# Side-chain changes in a nanobody against a YCII-related protein

The target is a YCII-related domain-containing protein from Actinomycetes.

Target sequence: MANPTHVLVHRYTPGTGPQEGTTELDAEMRVWAELDAQLRKAGQLVEGWALSDATATFGNTGTAASSQVVFALHAVAVDSDEAAQQLAARMPHLDYGSTTVHPVMS

Starting nanobody, numbered sequentially rather than by an antibody scheme: QVQLVESGGGLVQPGGSLRLSCAASGFDADGFFMNWYRQVPGQGLEWVTSIFASGDTDYADSVKGRFTVSRDNPKSTVSLQMNSLKPEDTGVYYCMALKRYPFAGSHWGQGTQVTVSS

All structures and effects described here are computed, and none has been measured experimentally.

Mutant 1. Phe52→Lys replaces a CDR2 ring that rests against target Asp26. The modelled interaction gets weaker. No reliable pose emerges, so contacts cannot explain why a positive charge does poorly beside this acid.

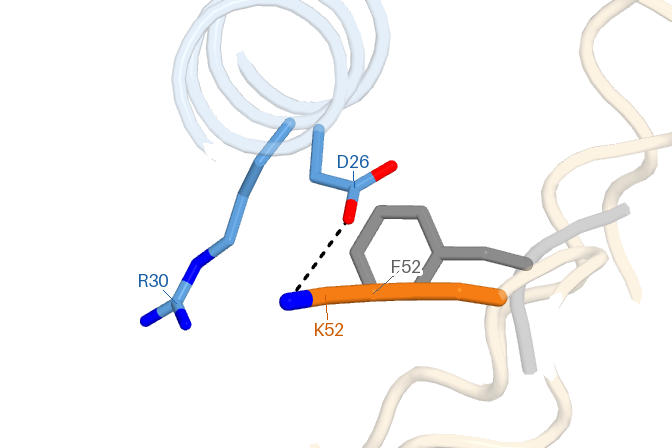
Phe52→Lys near target Asp26 and Arg30, with the old side chain gray, the new one orange and target residues blue. The close-ups each come from a single predicted structure, whose polar contacts are dashed; only those that persist from model to model count as bonds in the text.

Mutant 2. Pro102→Arg changes a CDR3 residue lying against target Ala50, Leu51 and Phe71. The mutant is superior by the score and becomes the incumbent. Arginine reaches target Tyr12, Phe71 and Tyr96, hydrogen-bonding to that last residue and to the Thr16 backbone. Its length and polar tip probably supply what proline cannot.

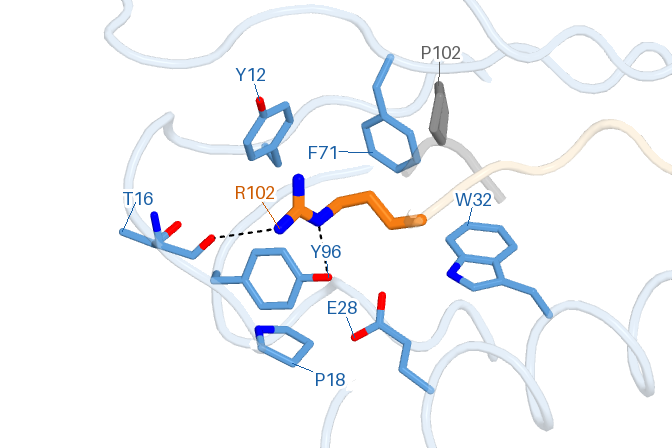
Pro102→Arg near target Tyr12, Thr16, Phe71 and Tyr96, with the old binder laid onto the new pose.

Mutant 3. Phe33→Gln and Phe52→Val remove two rings, the first on target Met29 and Arg30, the second on Asp26. The modelled interaction becomes much weaker than the incumbent's. The binder cannot be placed with confidence; lost aromatic packing is a plausible cause, though the two effects are inseparable.

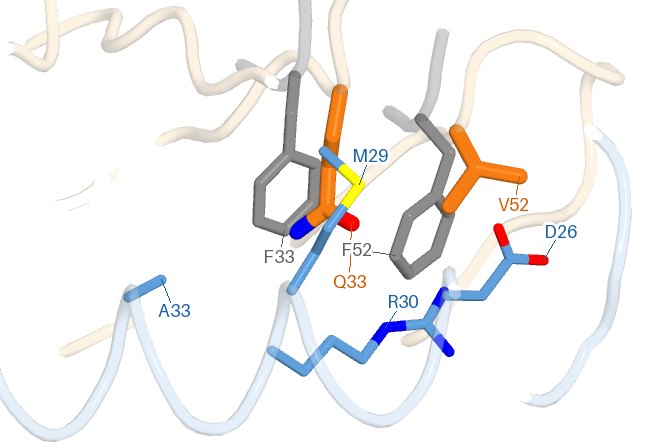
Phe33→Gln and Phe52→Val with target Asp26, Met29, Arg30 and Ala33.

Mutant 4. Arg100→Thr shortens a CDR3 side chain that forms a salt bridge with target Glu20. The score is essentially unchanged, and the incumbent stays. Threonine only grazes target Leu25 and Met29 while neighbouring loop contacts shift, suggesting that the bridge is dispensable or its loss offset.

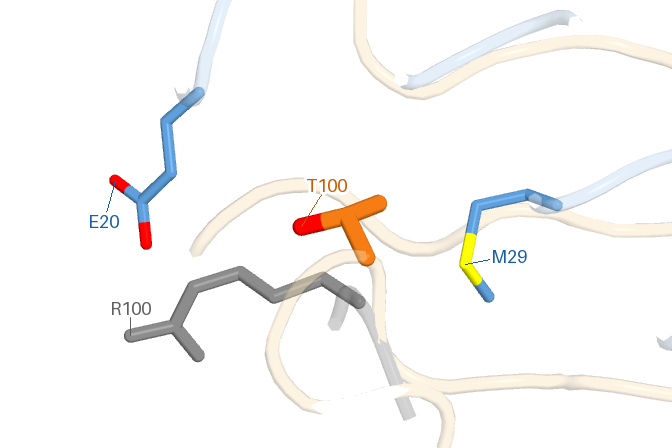
Arg100→Thr with target Glu20 and Met29.

Mutant 5. Phe33→Asn alters just the CDR1 ring covering target Met29 and Arg30. By the score, this is far inferior. There is no dependable pose to inspect, but a small amide presumably cannot match a ring's packing against these long side chains.

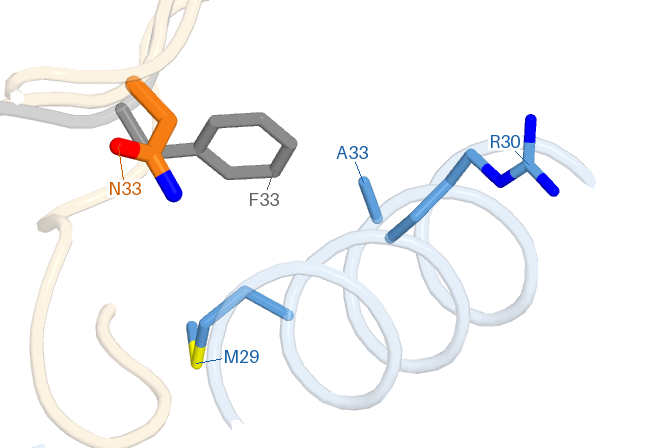
Phe33→Asn with target Met29, Arg30 and Ala33.

Mutant 6. Gly105→Val adds a side chain where CDR3 skims the target strand at Gly48, Trp49 and Ala50. The modelled interaction gets stronger, and the change is kept. Valine settles against target Trp49 and Ala50, probably filling vacant nonpolar space. Binder Arg102 meanwhile trades its aromatic packing partners for target Ala50.

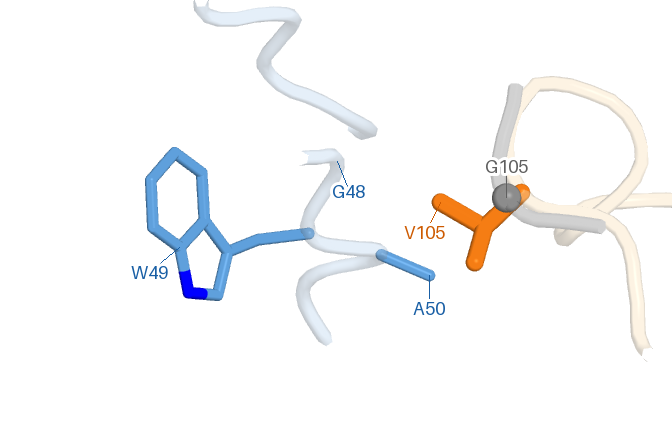
Gly105→Val with target Gly48, Trp49 and Ala50.

Mutant 7. Phe103→Gly removes a CDR3 ring touching target Met29, Trp32 and Phe71. Superior by the score, this mutant takes over as incumbent. Glycine makes little contact, but binder Tyr101 now meets target Leu25, and binder Arg102 returns to target Tyr12 and Phe71. Less bulk or a freer backbone may let the loop seat its other residues better.

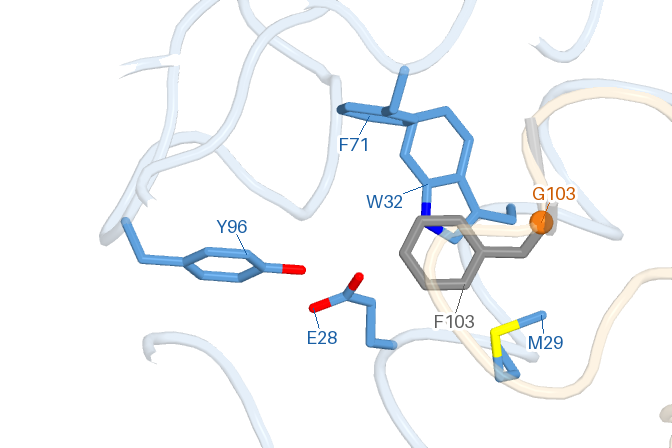
Phe103→Gly with target Met29, Trp32 and Phe71.

Mutant 8. Met96→Leu and Ala104→Ser both alter CDR3. The methionine contacts target Ala33; the alanine sits against target Trp32 and hydrogen-bonds to His74 through its backbone. A much weaker modelled interaction results. Leucine leaves Ala33 and merely brushes target Asp36, while serine retains alanine's contacts and adds target Phe71. Lost packing or a buried hydroxyl could be responsible.

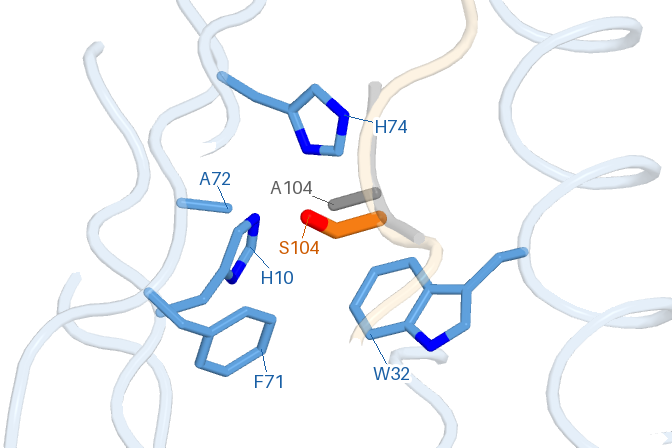
Ala104→Ser with target Trp32, Phe71 and His74.

Mutant 9. Arg102→Phe exchanges the residue touching target Tyr12 and Phe71 for a nonpolar ring. The mutant is inferior by the score. Phenylalanine lies on target Ala50 instead, and binder Tyr101 loses target Leu25. The ring apparently lacks arginine's reach.

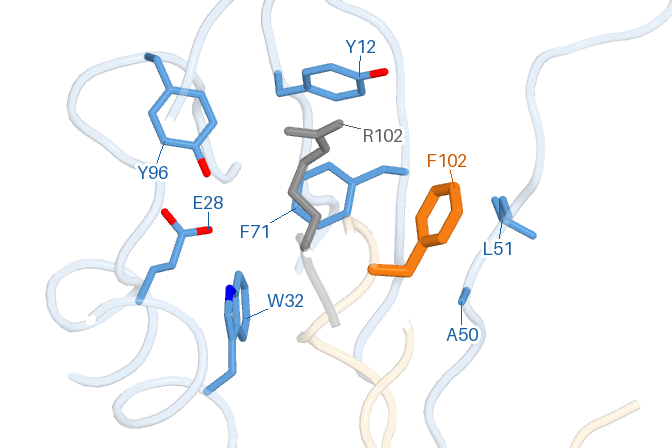
Arg102→Phe with target Tyr12, Ala50 and Phe71.

Mutant 10. Ser54→Tyr and Asp58→Tyr enlarge two CDR2 residues: serine scarcely meets target Asp26, while aspartate forms a salt bridge with target Arg30. The modelled interaction weakens. Binder Tyr54 and Tyr58 hydrogen-bond to target Glu20 and Asp26 respectively, which perhaps fails to repay the lost charge pair.

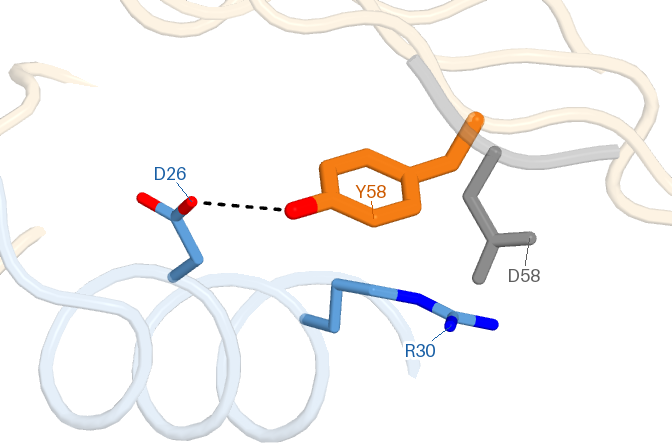
Asp58→Tyr with target Asp26 and Arg30.

Mutant 11. Arg102→Met puts a flexible, uncharged chain in place of the one contacting target Tyr12 and Phe71. The score rates it inferior to the incumbent. Like phenylalanine, methionine ends up on target Ala50, hinting that flexibility alone cannot replace arginine's charged tip.

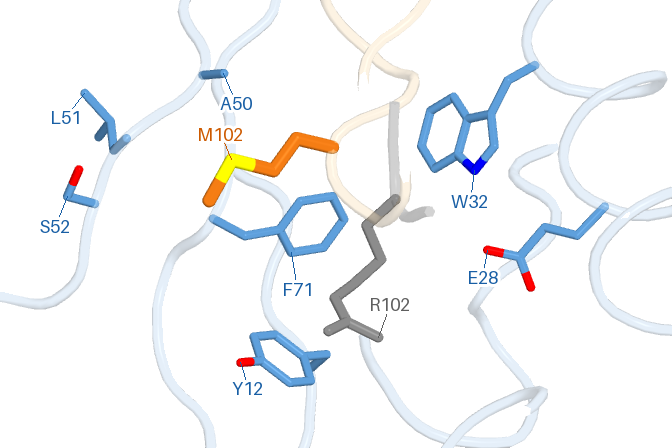
Arg102→Met with target Tyr12, Ala50 and Phe71.

Mutant 12. Phe52→Arg replaces the ring on target Asp26, and Leu98→Tyr enlarges a CDR3 residue nestled among target Met29, Trp32 and Ala33. The modelled interaction gets far weaker. With no trustworthy pose, crowding at binder position 98 and loss of the ring at 52 remain conjectures.

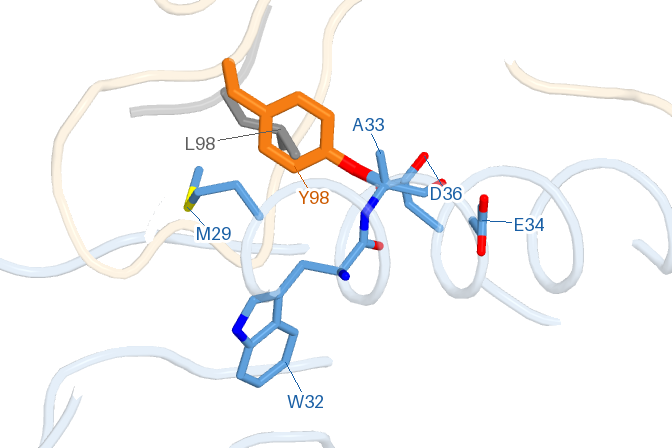
Leu98→Tyr with target Met29, Trp32, Ala33 and Asp36.

Mutant 13. Phe33→Pro changes the residue on target Met29 and Arg30, and Arg102→Gly the one on target Tyr12 and Phe71. The pair is markedly inferior by the score. Proline holds only Met29, and glycine hardly reaches the target. Either loss of packing could matter, and mutant 5 already shows that binder position 33 is sensitive.

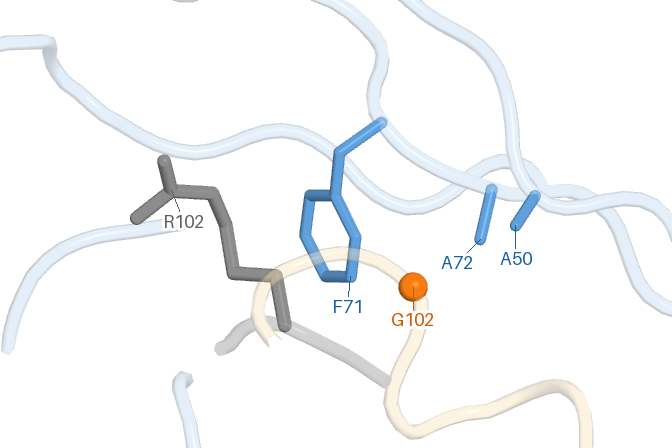
Arg102→Gly near target Ala50, Phe71 and Ala72, with the old binder laid onto the new pose.

Mutant 14. Arg100→Tyr and Arg102→Tyr replace one arginine paired with target Glu20 and another against target Tyr12 and Phe71. The modelled interaction strengthens, and both changes carry forward. Binder Tyr100 covers target Leu25 and Met29 and hydrogen-bonds to Asp26; binder Tyr102 rests on target Ala50. Between them, Tyr101 gains a hydrogen bond to the target's Glu20 backbone. The mixed polar and nonpolar surface seems to suit tyrosine, but neither change is tested alone.

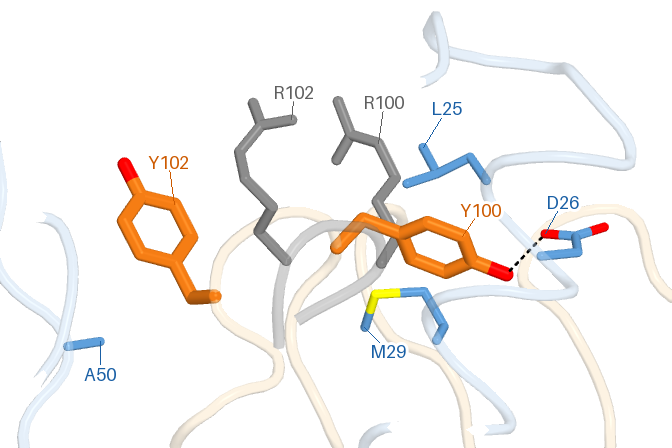
Arg100→Tyr and Arg102→Tyr near target Leu25, Asp26, Met29 and Ala50, with the old binder laid onto the new pose.

Mutant 15. Ser106→Gly trims a CDR3 residue that hydrogen-bonds to target Asp36 and Arg40. This mutant is inferior by the score. Glycine still bonds to both through its backbone, so the cost may lie in the missing hydroxyl or a looser loop.

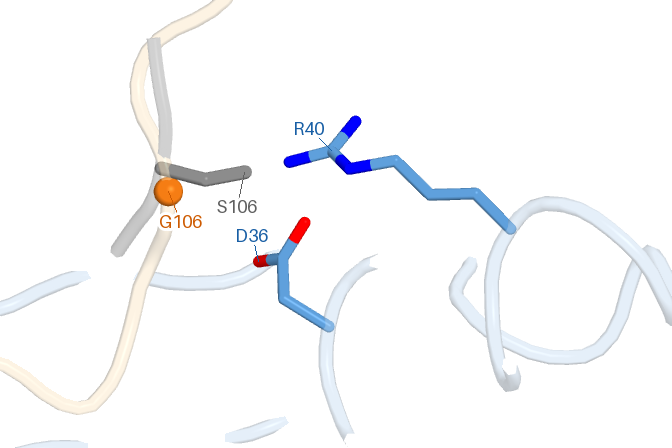
Ser106→Gly with target Asp36 and Arg40.

Mutant 16. Leu98→Phe introduces a ring where leucine meets target Met29, Trp32 and Ala33. The modelled interaction is much weaker. Phenylalanine keeps these partners and adds target Asp36, but binder Tyr101 loses its hydrogen bond to the target's Pro18 backbone. Extra bulk against the helix may displace the loop.

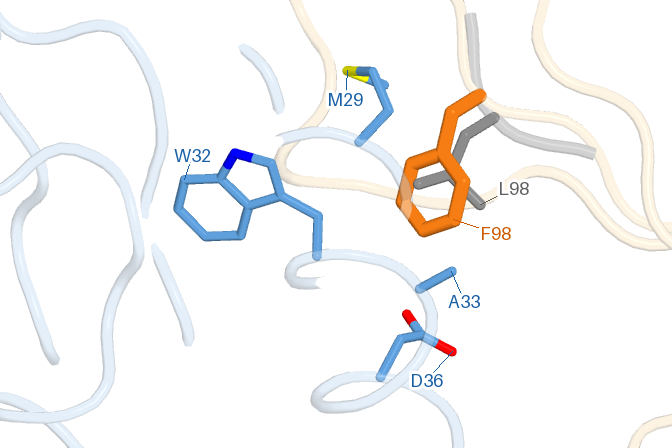
Leu98→Phe with target Met29, Trp32, Ala33 and Asp36.

Mutant 17. Phe33→Leu comes with Tyr101→Lys. The phenylalanine covers target Met29 and Arg30; the tyrosine lies on target Glu20 and Leu25 and hydrogen-bonds to the Pro18 and Glu20 backbones. By the score, the combination is inferior. Leucine keeps only Met29, while lysine forms a salt bridge with Glu20 but gives up Leu25 and the backbone bonds. Reduced packing probably outweighs the new charge pair.

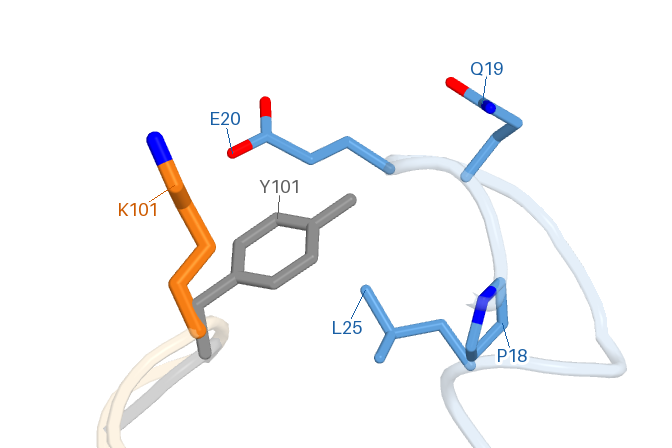
Tyr101→Lys with target Pro18, Glu20 and Leu25.

Mutant 18. Tyr101→Phe takes the hydroxyl from the residue bonded to the target backbone at Pro18 and Glu20. The modelled interaction holds about level, and the incumbent keeps tyrosine. Those bonds disappear while the ring stays on target Glu20 and Leu25, suggesting that packing is this position's main contribution.

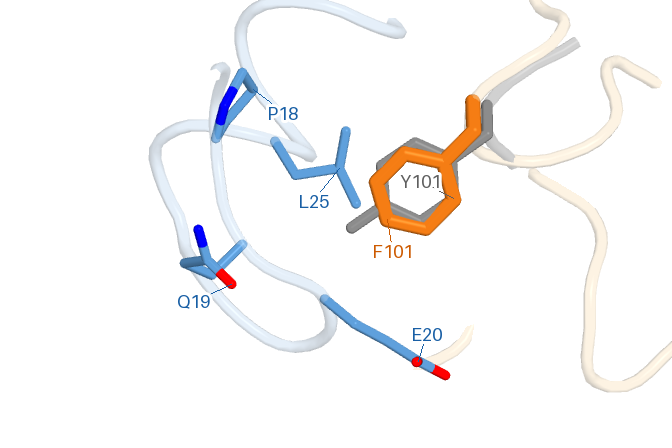
Tyr101→Phe with target Pro18, Glu20 and Leu25.

Mutant 19. Lys99→Gly removes a CDR3 side chain in slight contact with target Met29, and Ser106→Gly again alters the partner of target Asp36 and Arg40. Together they weaken the modelled interaction. Gly99 still grazes Met29 and Gly106 bonds through its backbone, but binder Tyr101 loses its hydrogen bonds and its contact with target Leu25. The loop may be too mobile, although Ser106→Gly alone could account for the result.

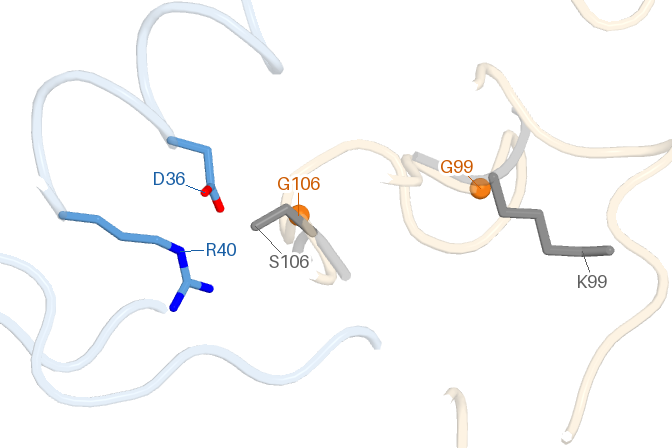
Lys99→Gly and Ser106→Gly with target Asp36 and Arg40.

The best design overall is mutant 14, which differs from the start by Arg100→Tyr, Pro102→Tyr, Phe103→Gly and Gly105→Val. It is far superior to the start by the score, and its interface is confidently predicted.

Final sequence: QVQLVESGGGLVQPGGSLRLSCAASGFDADGFFMNWYRQVPGQGLEWVTSIFASGDTDYADSVKGRFTVSRDNPKSTVSLQMNSLKPEDTGVYYCMALKYYYGAVSHWGQGTQVTVSS

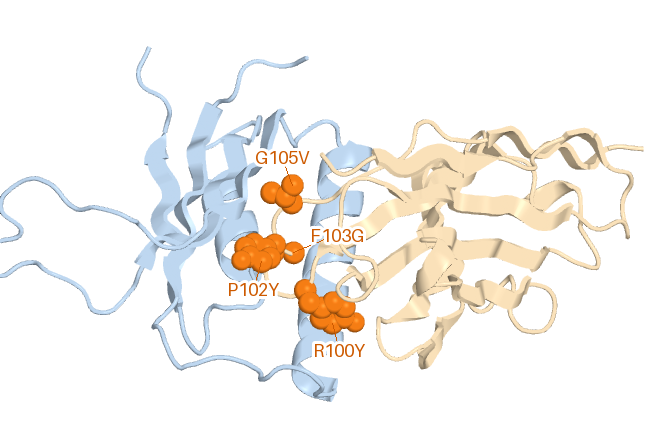
The final complex, with the target pale blue, the binder pale orange and side chains that differ from the start as orange spheres.

The predictions favor a binder that fits closely along the target helix from Leu25 to Lys41. That means an aromatic ring at binder position 33 over target Met29 and Arg30, leucine at 98 against Met29, Trp32 and Ala33, and phenylalanine at 52 beside Asp26. Binder Ser106 and the untested framework Trp108 engage target Asp36 and Arg40. Binder Asp58, Met96 and Ala104 seem worth keeping, though they are varied only alongside other changes.

In CDR3, the models prefer valine at 105 on the target's Gly48–Ala50 strand and glycine at 103, and accept either tyrosine or phenylalanine at 101 over target Glu20 and Leu25. Arginine is the best single change tried at 102, but tyrosines at 100 and 102 together surpass it. The predictions argue against small polar residues at 33, positive charge at 52, rings at 98 and glycine at 106. Salt bridges to target Glu20 appear optional, and an added contact does not by itself mean stronger predicted binding.